# Mutating a nanobody against an actinomycete ester cyclase

The target is an ester cyclase from Actinomycetes: MTDLRELQRAVQQAWSGQRWDAWRATCADGYTFDPGIGVPLDLEQTMLWNIATFTAFPDFSEVVRHVYIDGNTVITEVLGQGGSAGEFRLFGSTLIPATGRRFELSYVKVLVFDERGLVIEDRQYQDWGSVRAQLGAV

The starting nanobody, numbered sequentially along its chain: EVQLVESGGGLVQAGGSLRLSCVASGITFGLQVVAWYRQPPGNERDWVATIFGDITKVADSVKGRFTVSRDNAKNTLYLQMNSLEPEDTATYYCWDFLLNIWGQGTLVTVSS

This is the structural model for those sequences.
């Protein structure tokens, strides 16, 4: 699809801007997100993940470094950074405590779009060990 | 160093029960996103169950029979396996998502 770069940009901009109604509108029915655990989260669980991220790292920002397209799949290499200002807390547990430190992480996002141009599958691959080490949360 | 060690495996008759344990050592603040996987003989490693905070998920093949839980005071993840079937025979592994580390496995054999 000739518009996949624009679609990816819209998804990333809505997410980065914390414009959750706009972000939800980019997701297909049956949307799933796997943050590298091998088990997909549904849309509502992913919204909790999104909120937890910006609660823990309110200044989190990311820069897309490279974009690759294969069929209906867009792969991005992303540089993210943020400062720990709160707990990364999800599903009743603290996953990363508040430390006041900053981190920087290069990671990969994979978005699969359906024929309507909505995200049906979202996968992320990152080194959480590096994040925890930079934050002093090992 | 951080280590995960599984235990509780063994030989059990079909219809029986076992409780597996996965004990973590060398971690600072407990197990938060952890999973059980199993590898049947001659097959690939399959997902069984995950604890993600207070959310639990189990594979359809074990739904209603297996329960996952944890005790953060003991840094221990549990898998309660009830109504065991011969197809549950496998080496069971625990995995920590945030650390990306695996245990060495514990063997469960279910006889018919």
């Amino acid at each position: 699809m000739t518009d996949l770069r624009e679609l990816q940009r819209a998804v990333q901009q809505a997410w980065s801007g914390q414009r959750w109604d706009a972000w939800r509108a980019t997701c297909a029915d049956g949307y799933t997100f796997d943050p590298g655990i091998g088990v997909p989260l549904d849309l509502e669980q992913t919204m909790l993940w999104n909120i937890a991220t910006f609660t823990a790292f309110p200044d989190f920002s990311e820069v897309v470094r490279h974009v690759y397209i294969d069929g209906n799949t867009v792969i991005t290499e992303v540089l993210g950074q943020g400062g720990s200002a709160g707990e990364f807390r999800l599903f009743g547990s603290t996953l990363i405590p508040a430390t006041g430190r900053r981190f920087e992480l290069s990671y990969v996002k994979v978005l699969v779009f359906d024929e309507r141009g909505l995200v049906i599958e979202d996968r992320q691959y990152q080194d959480w060990g590096s994040v925890r080490a930079q934050l002093g949360a090992v | 160093e951080v280590q995960l060690v599984e235990s509780g495996g063994g030989l059990v008759q079909a219809g029986g029960s076992l409780r597996l344990s996965c004990v973590a050592s060398g971690i600072t603040f407990g197990l938060q996103v952890v999973a059980w996987y199993r590898q049947p003989p001659g097959n690939e490693r399959d997902w069984v169950a995950t604890i993600f905070g207070d959310i639990t998920k189990v594979a359809d093949s074990v739904k209603g029979r297996f329960t996952v839980s944890r005790d953060n005071a003991k840094n221990t993840l549990y898998l309660q396996m009830n109504s065991l079937e011969p197809e549950d025979t496998a080496t069971y592994y625990c995995w920590d998502f945030l650390l990306n580390i695996w245990g060495q496995g514990t063997l469960v054999t279910v006889s018919s």

Nothing here is measured in a lab: the structures and the effects of mutations are all computed.

## Trial 1: Q32Y, T50Y and L99F

What do three aromatic side chains do to the starting design? They are predicted to impair binding. Binder Q32 originally hydrogen-bonds to target S93 and rests against L95, T50 sits on target V39, and L99 grazes target R132. The rings may be too bulky, but the variant has no reliable pose, so the cause stays uncertain.

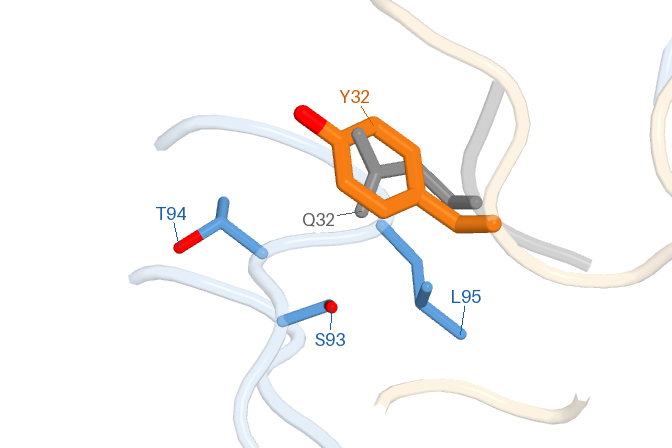
Q32Y beside target S93, T94 and L95, with the old side chain gray, the new one orange and target residues blue. Only one of the repeated predictions is pictured each time, with dashes for its possible hydrogen bonds; the text counts only contacts that most of the models share.

## Trial 2: I55L

Does it matter where a side chain in CDR2, the second binding loop, branches? Here the predicted effect is positive, and I55L becomes the running best. Both isoleucine and leucine lie against target F91. Leucine branches farther from the backbone and may fit that ring more comfortably, though the contact itself is unchanged.

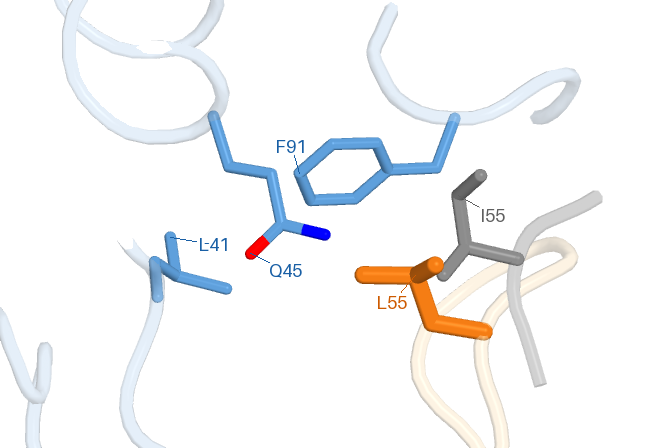
I55L with target L41, Q45 and F91.

## Trial 3: G53N, K57P and L98I

How do two CDR2 mutations fare alongside one in CDR3? The variant scores far below the running best and cannot be placed with confidence. Beforehand, binder G53 skims target F91 and S93, and K57 lies on target V39 and P40. Binder L98 contacts target L95 and W128 and makes a backbone hydrogen bond with G129. Replacing glycine, adding a rigid proline or reshaping the leucine could each be responsible.

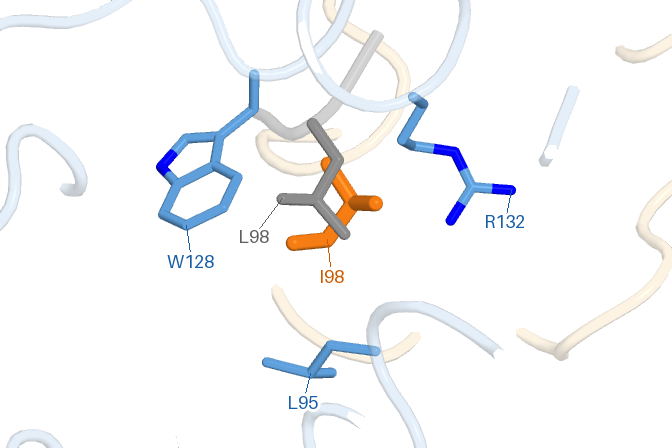
L98I near target L95, W128 and R132.

## Trial 4: V33D, T50I and F52Y

What happens when polarity shifts at three positions? The result is a much poorer predicted binder, without a dependable pose. Binder V33 normally touches target I37 and L95, T50 touches V39, and F52 nestles among target I37, L41, W49, L90, F91 and L95. Burying an aspartate's charge or a tyrosine's hydroxyl on this greasy surface could be costly, though neither is tested alone.

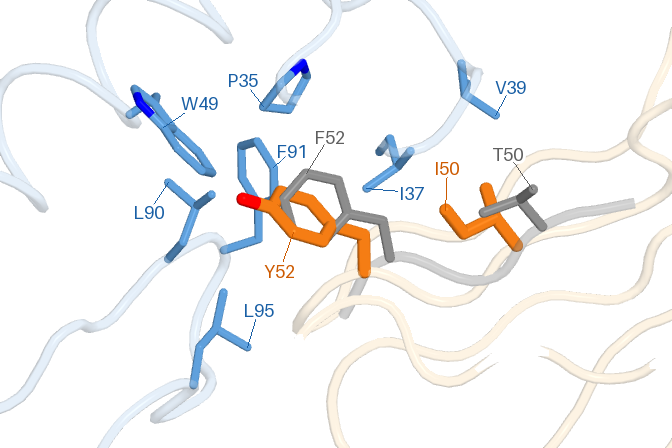
F52Y and T50I among target residues including I37, V39, W49 and F91.

## Trial 5: F29M, F52I and G53L

What about replacing two rings and a glycine with flexible or branched hydrophobic residues? This is predicted to impair binding severely. In the running best, binder F29 leans on target P97, F52 occupies the hydrophobic patch around target F91, and G53 sits beside it. No trustworthy pose emerges to show which change matters.

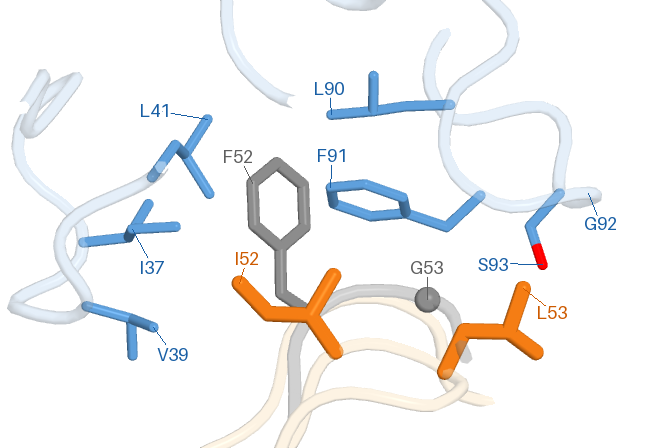
F52I and G53L near target I37, L90, F91 and S93.

## Trial 6: G53M

What does a mutation at position 53 do alone? G53M scores far below the running best, and the model cannot settle on a pose. Glycine only brushes target F91 and S93, so its value probably lies in leaving room or in allowing an unusual backbone turn. The same need could explain trials 3 and 5.

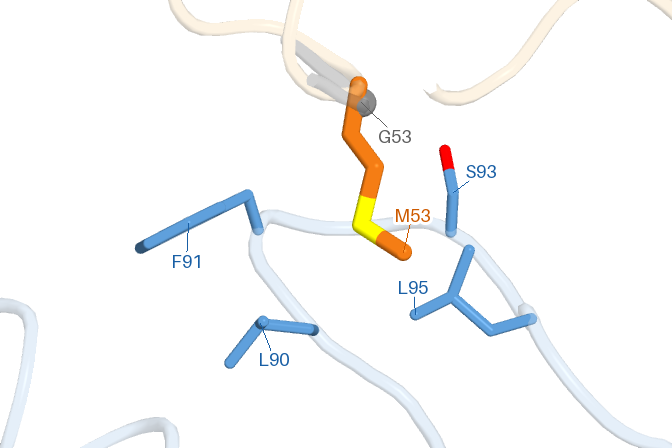
G53M beside target L90, F91, S93 and L95.

## Trial 7: Q32N, F52I and D54E

How does F52I fare with a shorter amide at 32 and a longer acid at 54? The trio is predicted to improve binding and becomes the running best. Binder N32 gives up the hydrogen bond to target S93 and rests on L95. Binder E54 now bonds to S93, touches G92 and retains the backbone hydrogen bond with F91. The smaller I52 keeps only target I37 and F91.

Elsewhere, binder T28 and Y37 gain hydrogen bonds to the backbones of target V138 and I37, respectively, and binder K57 gains one to target Q45. These may outweigh the lost packing, but no single mutation can take the credit.

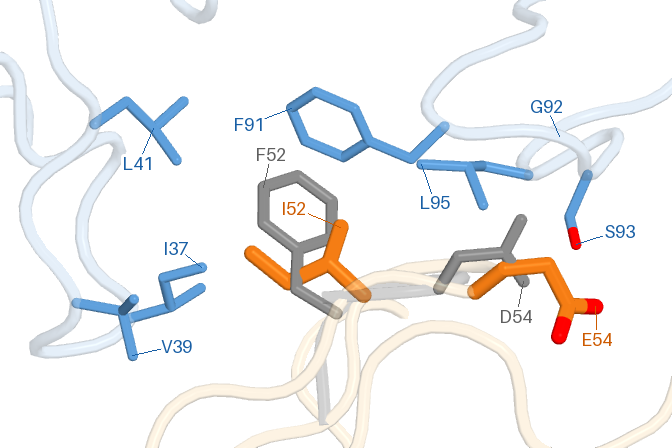
F52I and D54E with target I37, F91, G92 and S93.

## Trial 8: G53R

How does arginine behave at position 53 in this new setting? The predicted effect is strongly negative, with no convincing pose. Binder G53 lies lightly against target L90, F91, S93 and L95. Since charged arginine and nonpolar methionine both fare badly, space or backbone shape is a likelier cause than charge.

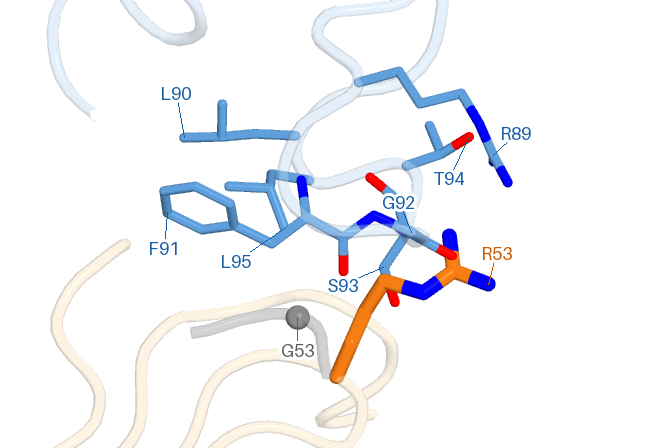
G53R laid onto the earlier design's pose, near target L90, F91, S93 and L95.

## Trial 9: L55M

What if the side chain at 55 is unbranched? L55M scores about level with the running best, so leucine stays. Methionine lies on target F91 just as leucine does, suggesting that either hydrophobic chain can serve this contact.

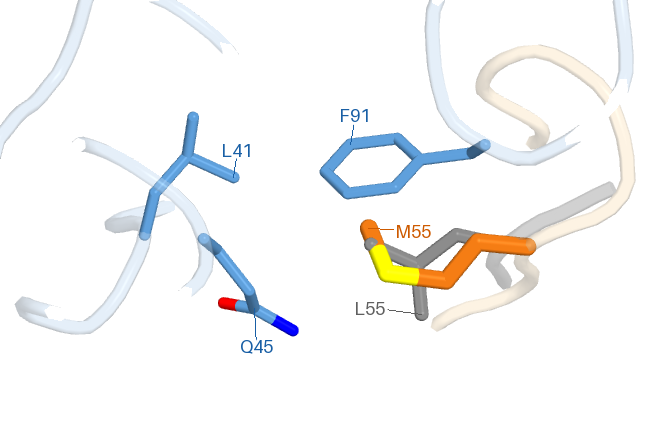
L55M with target L41, Q45 and F91.

## Trial 10: G53F, F97L and L99G

What comes of adding a ring in CDR2 while trimming CDR3? The variant is a far poorer predicted binder, with an uncertain pose. Before the change, binder F97 covers target P35, G36, I37 and W128, and L99 rests on target R132. Trimming them may hurt, but phenylalanine in the apparently cramped spot at 53 could be enough by itself.

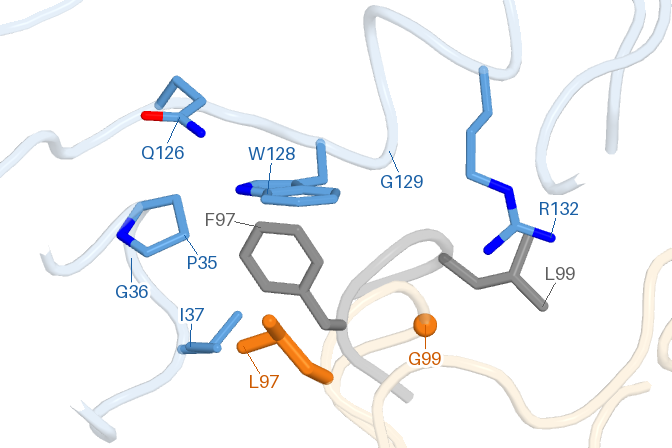
F97L and L99G near target P35, I37, W128 and R132.

## Trial 11: F29Y, I52F and L55Y

What do two tyrosines and the original phenylalanine at 52 bring? Together they score below the running best. Binder Y29 keeps the contacts with target P97, A137 and V138, F52 regains its broad hydrophobic patch, and Y55 reaches target V39 as well as F91. However, binder K57 loses its hydrogen bonds to target Q45 and the P40 backbone. The extra bulk may displace it, so broader packing need not mean better predicted binding.

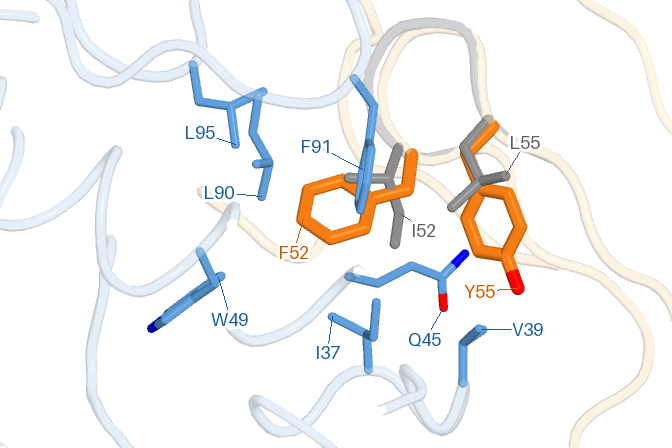
I52F and L55Y among target residues including V39, Q45, W49 and F91.

## Trial 12: V33L and F97V

What happens when CDR1 gains bulk and CDR3 sheds some? The predicted effect is positive, and the pair joins the running best. Position 33 shifts from target L95 to I37, while V97 keeps only I37 of the phenylalanine's partners. Binder N32 gains contact with target S93, but binder T28 and Y37 lose their hydrogen bonds and W95 leaves target I37.

The longer leucine and shorter valine may fit together better around target I37. With so much lost, though, the contacts do not readily explain the gain.

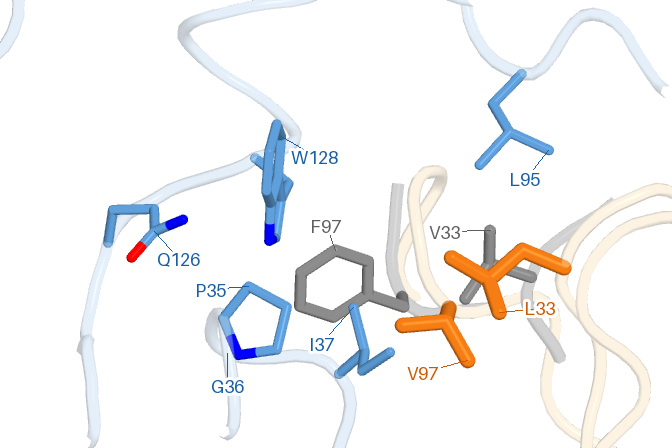
F97V and V33L near target G36, I37, L95 and W128.

## Trial 13: T56K

Does a positive charge at 56 matter? Predicted binding is essentially unchanged, and the mutation is not kept. Neither threonine nor lysine makes lasting contact with the target, which probably explains the tolerance. Binder E54 slips off target G92 at no evident cost.

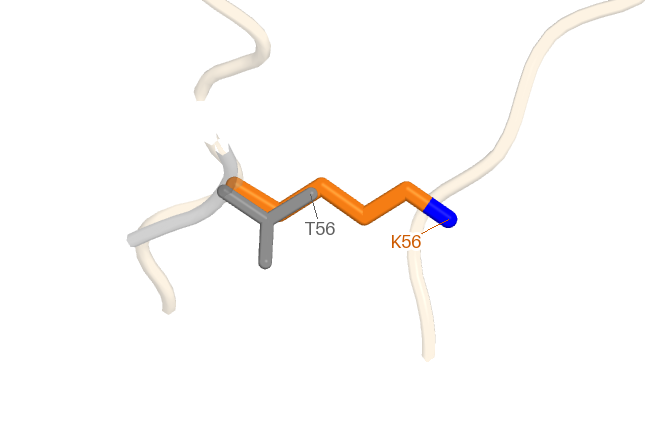
T56K, with no target residue close enough to be drawn.

## Trial 14: F29I

What about a branched side chain at 29 in CDR1? F29I scores about the same as the running best, which stands. By now binder F29 only grazes target R132, A137 and V138. Isoleucine settles on target P97 instead, and binder E54 again leaves G92. This edge of the interface seems to contribute little.

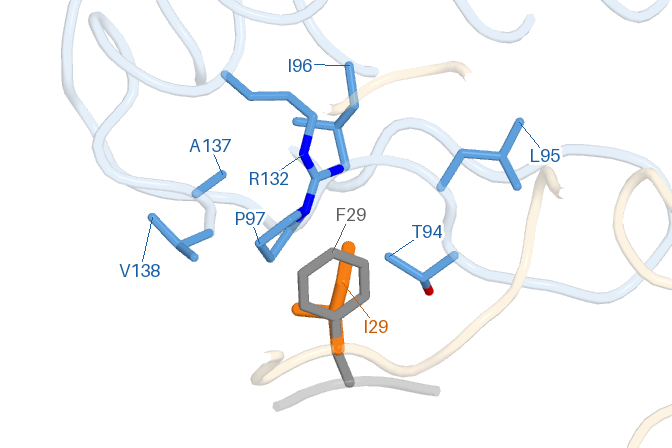
F29I near target P97, R132, A137 and V138.

## Trial 15: F29S, V34A and T56K

How does T56K fare with smaller residues at 29 and 34? The combination is a better predicted binder and becomes the running best. None of the three new residues steadily touches the target, and binder E54 loses its contact with target G92, so the contacts offer no explanation. T56K was neutral alone, which hints at an indirect effect of the other two, perhaps on the shape of CDR1.

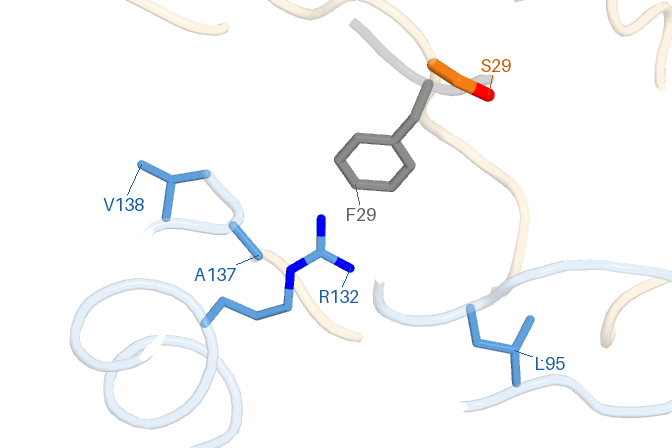
F29S near target L95, R132, A137 and V138.

## Trial 16: L55M and L99S

What does methionine at 55 do when paired with serine at 99? The pair is predicted to impair binding and is dropped. Binder M55 keeps target F91 but loses Q45. Where binder L99 lay against target R132 and V138, serine only skims G129 and R132. Binder L33 also leaves target L95, while E54 regains G92. L55M was neutral earlier, so lost packing at 99 is the likelier cause, although the background has since changed.

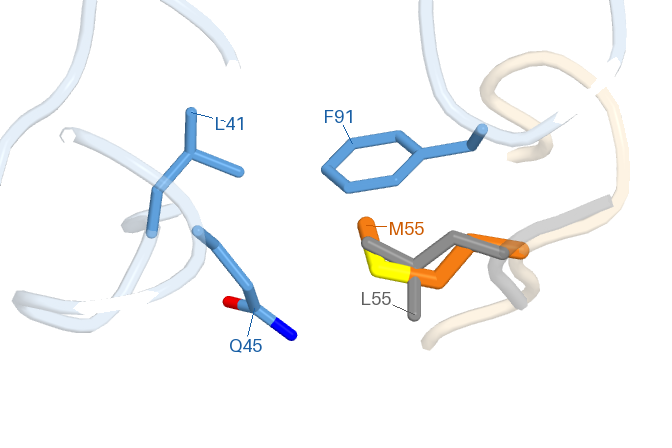
L55M beside target L41, Q45 and F91.

## What this target wants from a binder

The overall best design comes from trial 15 and carries F29S, Q32N, V33L, V34A, F52I, D54E, I55L, T56K and F97V. It scores far above the start, with a confidently predicted interface.

Its sequence is: EVQLVESGGGLVQAGGSLRLSCVASGITSGLNLAAWYRQPPGNERDWVATIIGELKKVADSVKGRFTVSRDNAKNTLYLQMNSLEPEDTATYYCWDVLLNIWGQGTLVTVSS

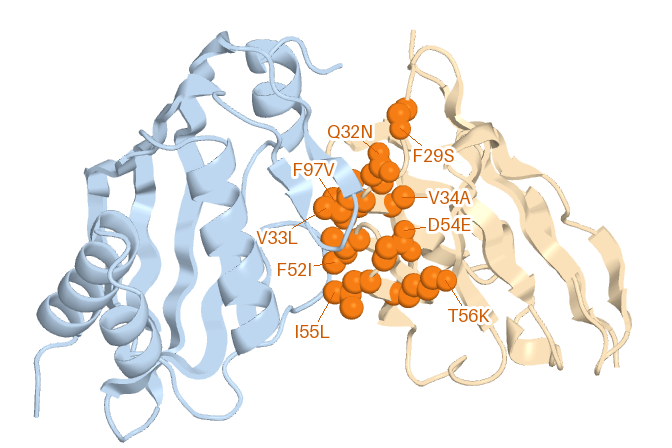
The final complex, with the target pale blue, the binder pale orange and side chains that differ from the start as orange spheres.

The predictions favor medium-sized aliphatic side chains against the target's hydrophobic loops. Binder L33, I52 and V97 gather around target I37, while I52 and L55 meet F91. Binder W47 and T50 cover target V39. In CDR3, L98 lies against target L95, I96, W128 and R132, and L99 against R132 and V138, so both look worth keeping as leucines.

Polar residues complete the modelled interface. Binder N32 hydrogen-bonds to the backbone of target T94, and E54 pairs backbone to backbone with target F91. The long lysine at binder position 57 crosses target V39 to bond with Q45 and the P40 backbone. Positions 29 and 56 appear forgiving.

Above all, the predictions favor keeping glycine at binder position 53, since every variant that replaces it does far worse. More tentatively, because these changes come only in combinations, they argue against added aromatic bulk, a charge at 33 and very small residues at 99.